# Designing a minibinder for an MO25-like protein

The binder covers a mostly helical patch of MO25-like protein At5g47540 from Rhizophora mucronata, where leucine, methionine and phenylalanine side chains lie among positively charged arginines and lysines. All structures and binding effects here are computed, and would need experiments to confirm them.

Target sequence: MALHYGAMLRECIRHQSVARYVLESEHMKKFFDYIQIPNFDIAADAAATFKELLTRHKATVAEFLSKNYEWFFADYNSKLLESTNYITRRQAVKLLGDILLDRSNSFVMTRYVSSRDNLRILMNLLRESSKSIQTEAFHVFKVRTLTFVHA

Starting binder: QPPSELSPATQAKLDKIFRKAEKEYEEIRKEEEKAEDDDDDDDDDEKKAKLKKKQKKIFKKLPEEFDELEAEEERQ

The 76-residue binder meets this surface with an N-terminal loop and two helices. Mutations always refer to the binder, and each variant is built on and compared with the best design so far, initially the starting sequence.

1. Problem: D67A removes a helix 2 carboxylate that forms a salt bridge with target Arg127. What's the verdict? Solution: Unfavourable, with weaker predicted binding. Ala67 makes no lasting contact with the target, and the binder settles in a different position. The charge pair probably helps hold helix 2 in place.

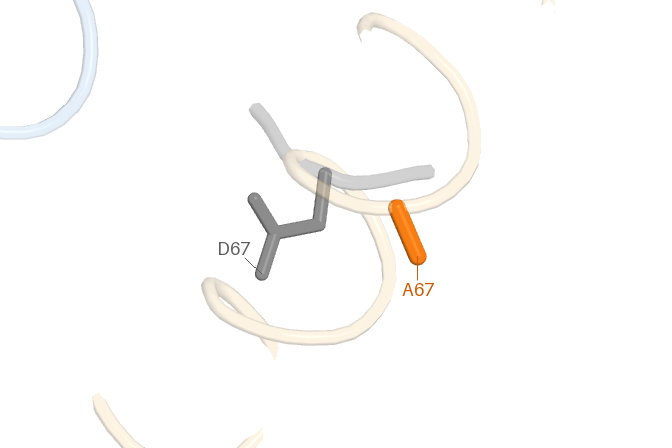
D67A, with the old binder overlaid on the new pose, the old side chain gray and the new one orange; target residues, blue in other close-ups, are out of range. Only one of the repeated predictions is pictured each time, with dashes for its possible hydrogen bonds; the discussion ignores those that don't recur across predictions.

2. Problem: F59Y adds a hydroxyl to a helix 2 ring that rests against target Leu126, Gln134 and Phe138. Is binding up, down or flat? Solution: Down, in the prediction. The binder docks differently, leaving Tyr59 without a stable partner. A hydroxyl is costly to bury without a hydrogen bond, which may explain why this largely nonpolar spot prefers phenylalanine.

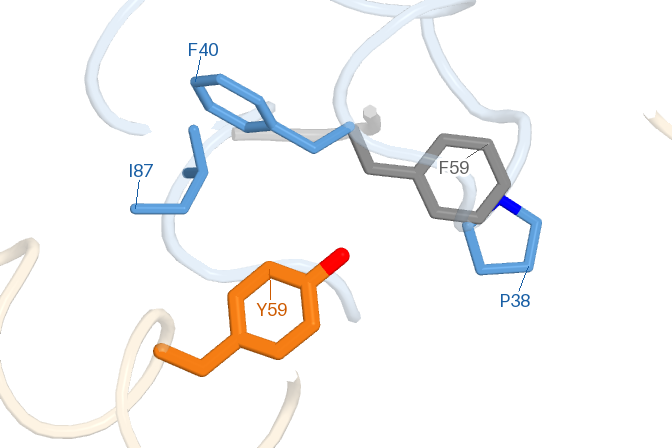
F59Y, with the old binder overlaid on the new pose, near target Pro38, Phe40 and Ile87.

3. Problem: E5I+D67Y+E70Q replaces three acids. Loop residue Glu5 grazes target Ser114, Ser115 and Arg116, while on helix 2, Asp67 pairs with target Arg127 and Glu70 with Arg116 and Arg120. Would this be a gain or a loss? Solution: A large predicted loss. No reliable binding arrangement emerges. Removing negative charge opposite the arginines is a plausible cause, though the individual effects cannot be separated.

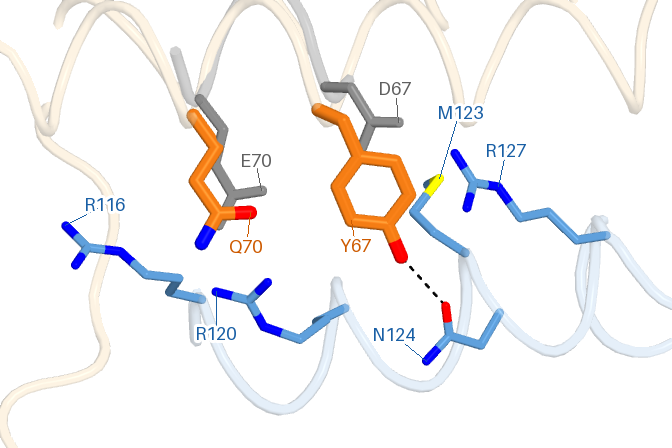
D67Y+E70Q with target Arg116, Arg120, Met123, Asn124 and Arg127.

4. Problem: P2Y+Q11P+E26D+D67E spans the loop and both helices. Binder Pro2 brushes target Arg116, Gln11 hydrogen-bonds to target Ser114 and Arg144, and Glu26 and Asp67 pair with target Lys142 and Arg127, respectively. Would one anticipate weaker binding? Solution: Yes, much weaker binding is predicted. The binder cannot be placed with confidence. Proline lacks glutamine's hydrogen-bonding side chain and could distort helix 1, but any of these mutations may contribute.

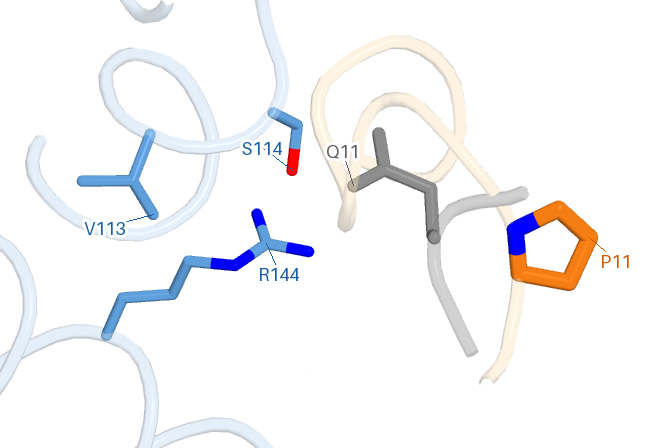
Q11P, with the variant overlaid on the earlier pose, beside target Val113, Ser114 and Arg144.

5. Problem: D67L puts a hydrophobic side chain in place of the helix 2 acid paired with target Arg127. Does it strengthen or weaken the complex? Solution: It weakens the modelled complex. Leu67 only skims Arg127, although binder Glu5 and Leu6 pick up contacts with target Ser114. Since alanine and leucine both fall short here, the missing charge seems more important than size.

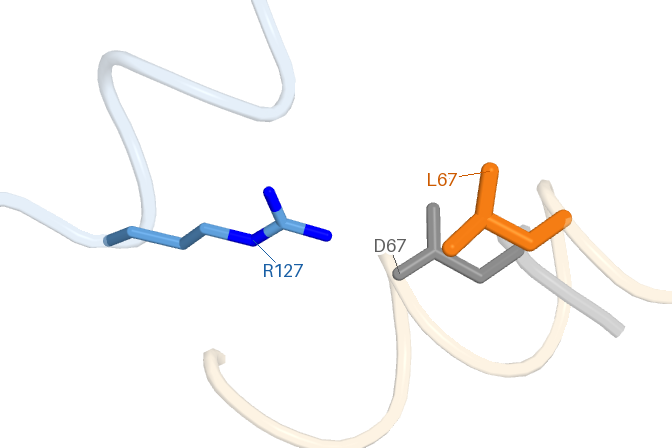
D67L beside target Arg127.

6. Problem: L6R changes a loop leucine that leans on target Arg116. Is the binder weaker or stronger? Solution: Weaker, as computed. Arg6 still touches Arg116, but brings like charges together. Binder Ser4 loses its backbone hydrogen bond to Arg116, and Gln11 loses backbone-mediated bonds with target Ser114 and Arg144. Repulsion is a likely contributor.

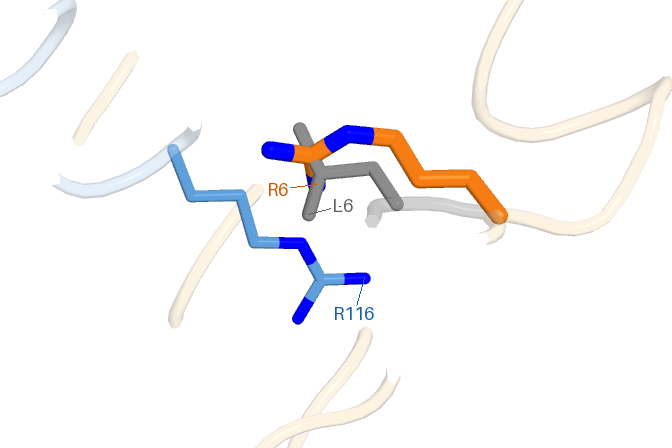
L6R, with the old binder overlaid on the new pose, beside target Arg116.

7. Problem: L6D swaps the same loop leucine, lying against target Arg116, for an acid. What's the verdict this time? Solution: Neutral, with predicted binding about unchanged, so leucine stays. Asp6 forms a salt bridge with Arg116 and some packing is added elsewhere, but the hydrogen bonds lost with L6R disappear here too. The gains and losses may simply cancel.

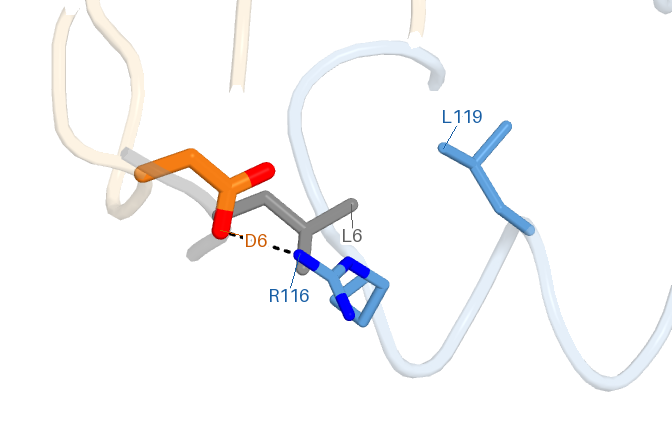
L6D with target Arg116 and Leu119.

8. Problem: E22P replaces a helix 1 glutamate that hydrogen-bonds to target Thr145. Does binding go up, go down or stay flat? Solution: Predicted binding goes sharply down. Pro22 sits against target Phe141, Lys142 and Thr145, but binder Gln11, Phe18 and Arg19 all lose contacts. Proline cannot donate the backbone hydrogen bond a helix needs, so it probably disturbs this whole stretch.

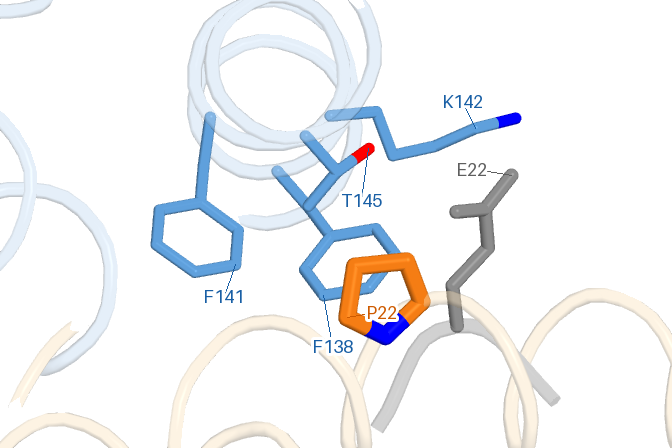
E22P with target Phe138, Phe141, Lys142 and Thr145.

9. Problem: P63R introduces a long, charged side chain where a helix 2 proline nestles against target Met123, Leu126 and Arg127. A gain or a loss for binding? Solution: A predicted loss. The binder moves, and Arg63 makes only glancing contact with the target's Met8 and Glu11. Arginine may be too bulky for the original site, or be repelled by Arg127.

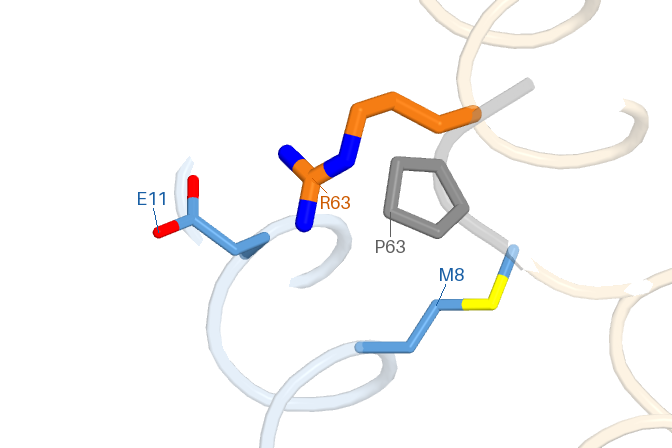
P63R, with the old binder overlaid on the new pose, near target Met8 and Glu11.

10. Problem: P63A puts alanine in place of that proline, next to target Met123, Leu126 and Arg127. Should we expect it to bind less well than the best design so far? Solution: No, better binding is predicted, and P63A is carried forward. Ala63 stays against Met123 and Arg127, and its backbone hydrogen-bonds to Arg127. Binder Leu14 now reaches target Phe141 and Arg144, while Gln11 and Phe18 give up some contacts. Alanine plausibly suits the helix better than proline while avoiding arginine's bulk and charge.

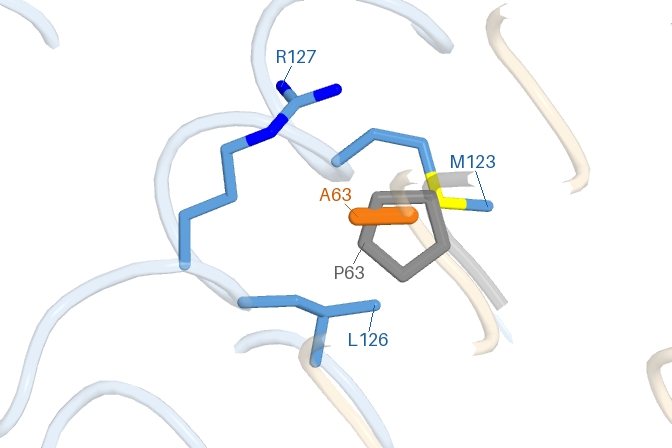
P63A with target Met123, Leu126 and Arg127.

11. Problem: R19L+E46K+E73Q+E74D alters both helices. At this stage, binder Arg19 and Glu46 have no consistent target contact, Glu73 grazes target Arg116, and Glu74 forms a salt bridge with it. Is the complex strengthened or weakened? Solution: Strengthened, by prediction, and all four mutations are kept. Asp74 retains the bridge, Gln73 still grazes Arg116, and Leu19 and Lys46 find no regular partner. Binder Asp15 and Leu62 even lose some packing, so the contacts do not explain the improvement.

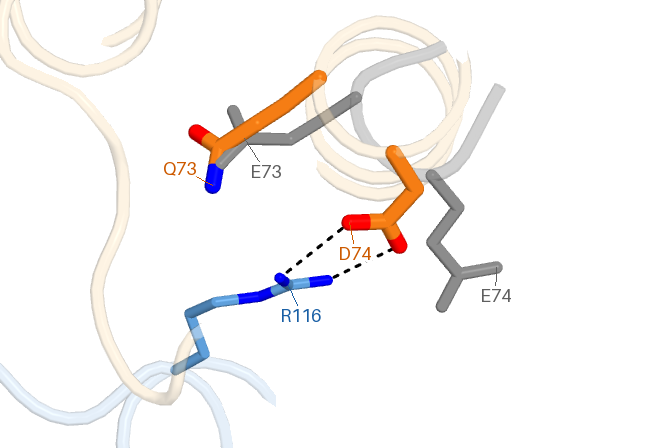
E73Q+E74D beside target Arg116.

12. Problem: F18G removes a helix 1 ring that lies against target Phe138, Phe141, Lys142 and Thr145. Weaker or stronger? Solution: Stronger in the model, making this the best design so far. Gly18 hardly reaches Phe138 and Phe141, but binder Glu22 gains packing against Lys142 and Leu62 against Phe141, while Gln55 loses it with target Lys131. Glycine usually costs both packing and helix stability; here, removing the ring may let its neighbours fit more closely.

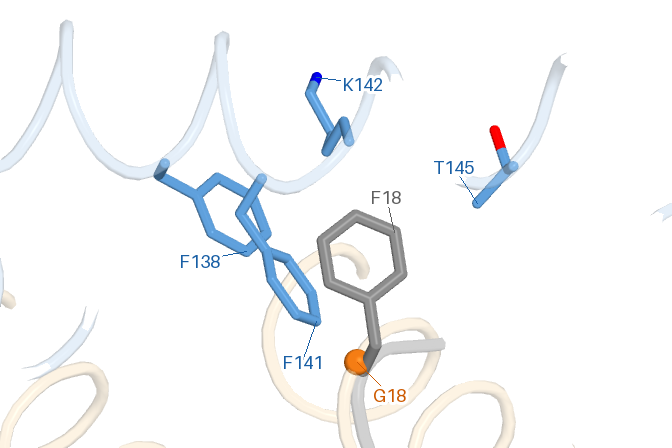
F18G with target Phe138, Phe141, Lys142 and Thr145.

13. Problem: D15V replaces the helix 1 aspartate that pairs with target Arg144. What's the verdict? Solution: Neutral. Computed binding is about the same, and Asp15 is retained. Val15 meets target Phe148, and binder Glu70 adds packing against target Arg120. Nonpolar contact apparently makes up for the salt bridge.

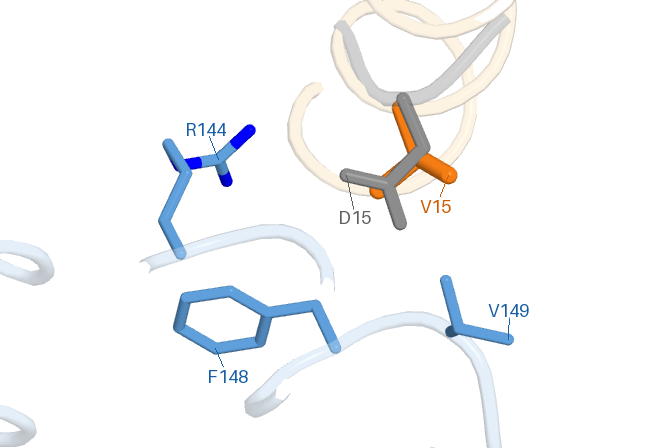
D15V with target Arg144, Phe148 and Val149.

14. Problem: D15Y+Y25N+F66V+Q73Y redistributes the aromatic side chains. On helix 1, Asp15 pairs with target Arg144 and Tyr25 rests on target Phe138. On helix 2, Phe66 covers target Leu119, Arg120 and Met123, and Gln73 brushes target Arg116. Up, down or flat? Solution: Predicted binding is down. Tyr15 reaches target Thr145 and Tyr73 lies against Arg116, but Asn25 loses hold of the target and Val66 keeps only Leu119 and Met123. The lost rings may matter more than the added ones, though no mutation is tested alone.

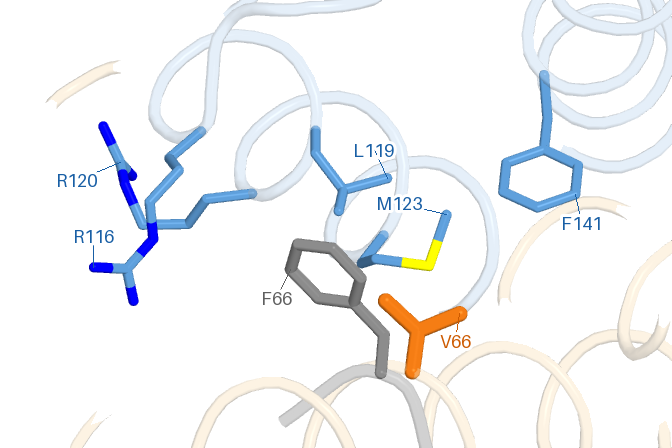
F66V with target Arg116, Leu119, Arg120, Met123 and Phe141.

15. Problem: L14H+Y25S+E32D+F66L also changes both helices. Binder Leu14 touches target Phe141 and Arg144, Tyr25 touches target Phe138, Glu32 pairs with target Lys131, and Phe66 covers target Leu119, Arg120 and Met123. Would this be a gain or a loss? Solution: A heavy predicted loss. The resulting pose is too uncertain to read contacts from. Eroding several hydrophobic contacts at once could be responsible, as could shortening the acid.

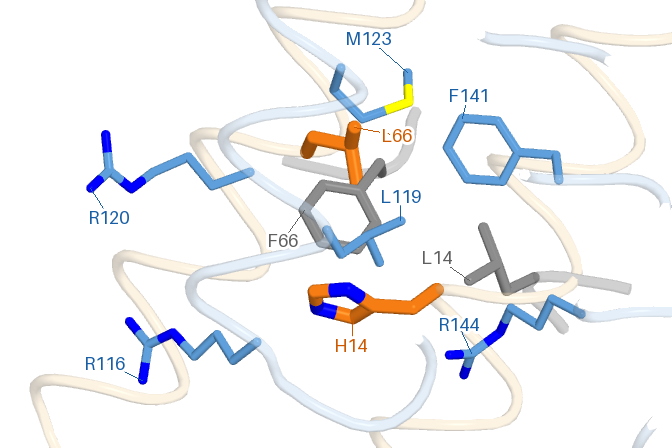
L14H+F66L with target residues including Leu119, Met123, Phe141 and Arg144.

16. Problem: S4N+E22I+E64D involves the loop and each helix. Binder Ser4 shares a backbone hydrogen bond with target Arg116, Glu22 touches target Phe138 and pairs with Lys142, and Glu64 only just reaches target Arg127. Would one anticipate poorer binding? Solution: No, better binding is predicted, and the mutations are kept. Asn4 preserves the backbone bond and adds hydrogen bonds to target Ser115 and the backbone of Arg116 and Asp117. Ile22 fits against target Phe138, Lys142, Thr145 and Leu146, and Asp64 forms a salt bridge with Arg127. Binder Leu19 now meets target Thr145 and Val149, while Asp15 trades its Arg144 bridge for contact with Val149. Each mutation could help, but their shares are unknown.

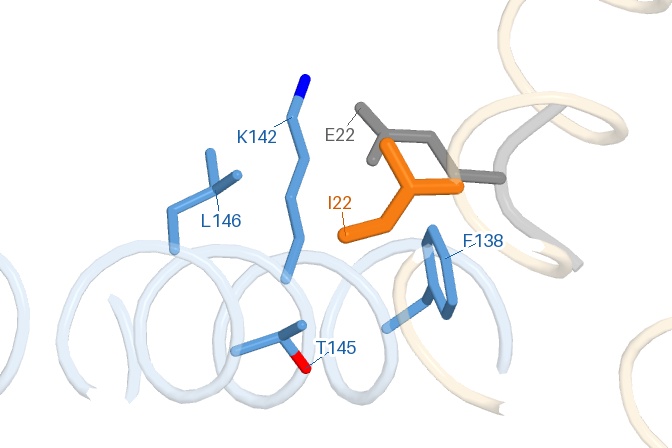
E22I with target Phe138, Lys142, Thr145 and Leu146.

The best design overall is variant 16, which carries S4N+F18G+R19L+E22I+E46K+P63A+E64D+E73Q+E74D. It is predicted to bind far better than the starting design, with a confidently modelled interface.

Final binder: QPPNELSPATQAKLDKIGLKAIKEYEEIRKEEEKAEDDDDDDDDDKKKAKLKKKQKKIFKKLADEFDELEAEQDRQ

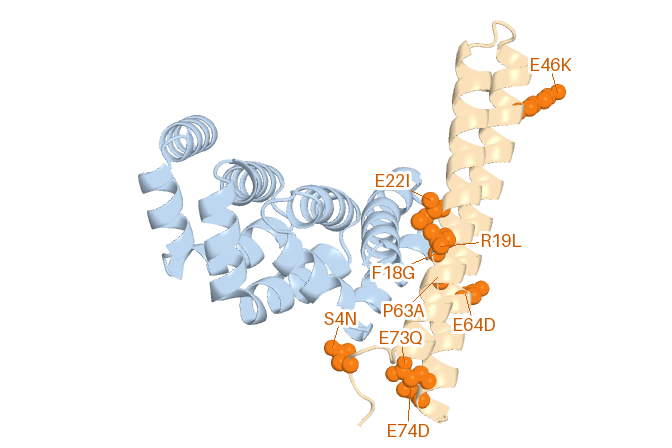
The final complex, with the target pale blue, the binder pale orange and side chains that differ from the start as orange spheres.

So what does this target want? The predictions favor a hydrophobic centre, with binder Phe59, Leu62 and Phe66 covering target Leu119, Met123, Leu126, Phe138 and Phe141. Helix 1 extends that surface through Leu14, Leu19, Ile22 and Tyr25. Bigger is not always better, since glycine at binder position 18 and alanine at 63 each improve predicted binding as single mutations.

Around that centre, the predictions favor acids facing the target's basic residues. Binder Asp64 and Asp67 meet target Arg127, Glu70 and Asp74 meet Arg116, Glu70 also reaches Arg120, Glu26 meets Lys142, and Glu32 meets Lys131. The evidence is most direct for Asp67, whereas position 15 accepts either aspartate or valine. Binder Asn4, Gln11 and Gln55 supply hydrogen bonds through their polar groups.

The same predictions argue against proline at binder position 22, arginine at 6 or 63 beside the target's own arginines, a hydroxyl on the ring at 59, and an uncharged residue at 67. Shrinking Tyr25 and Phe66 also looks risky, although that evidence comes only from combined mutations.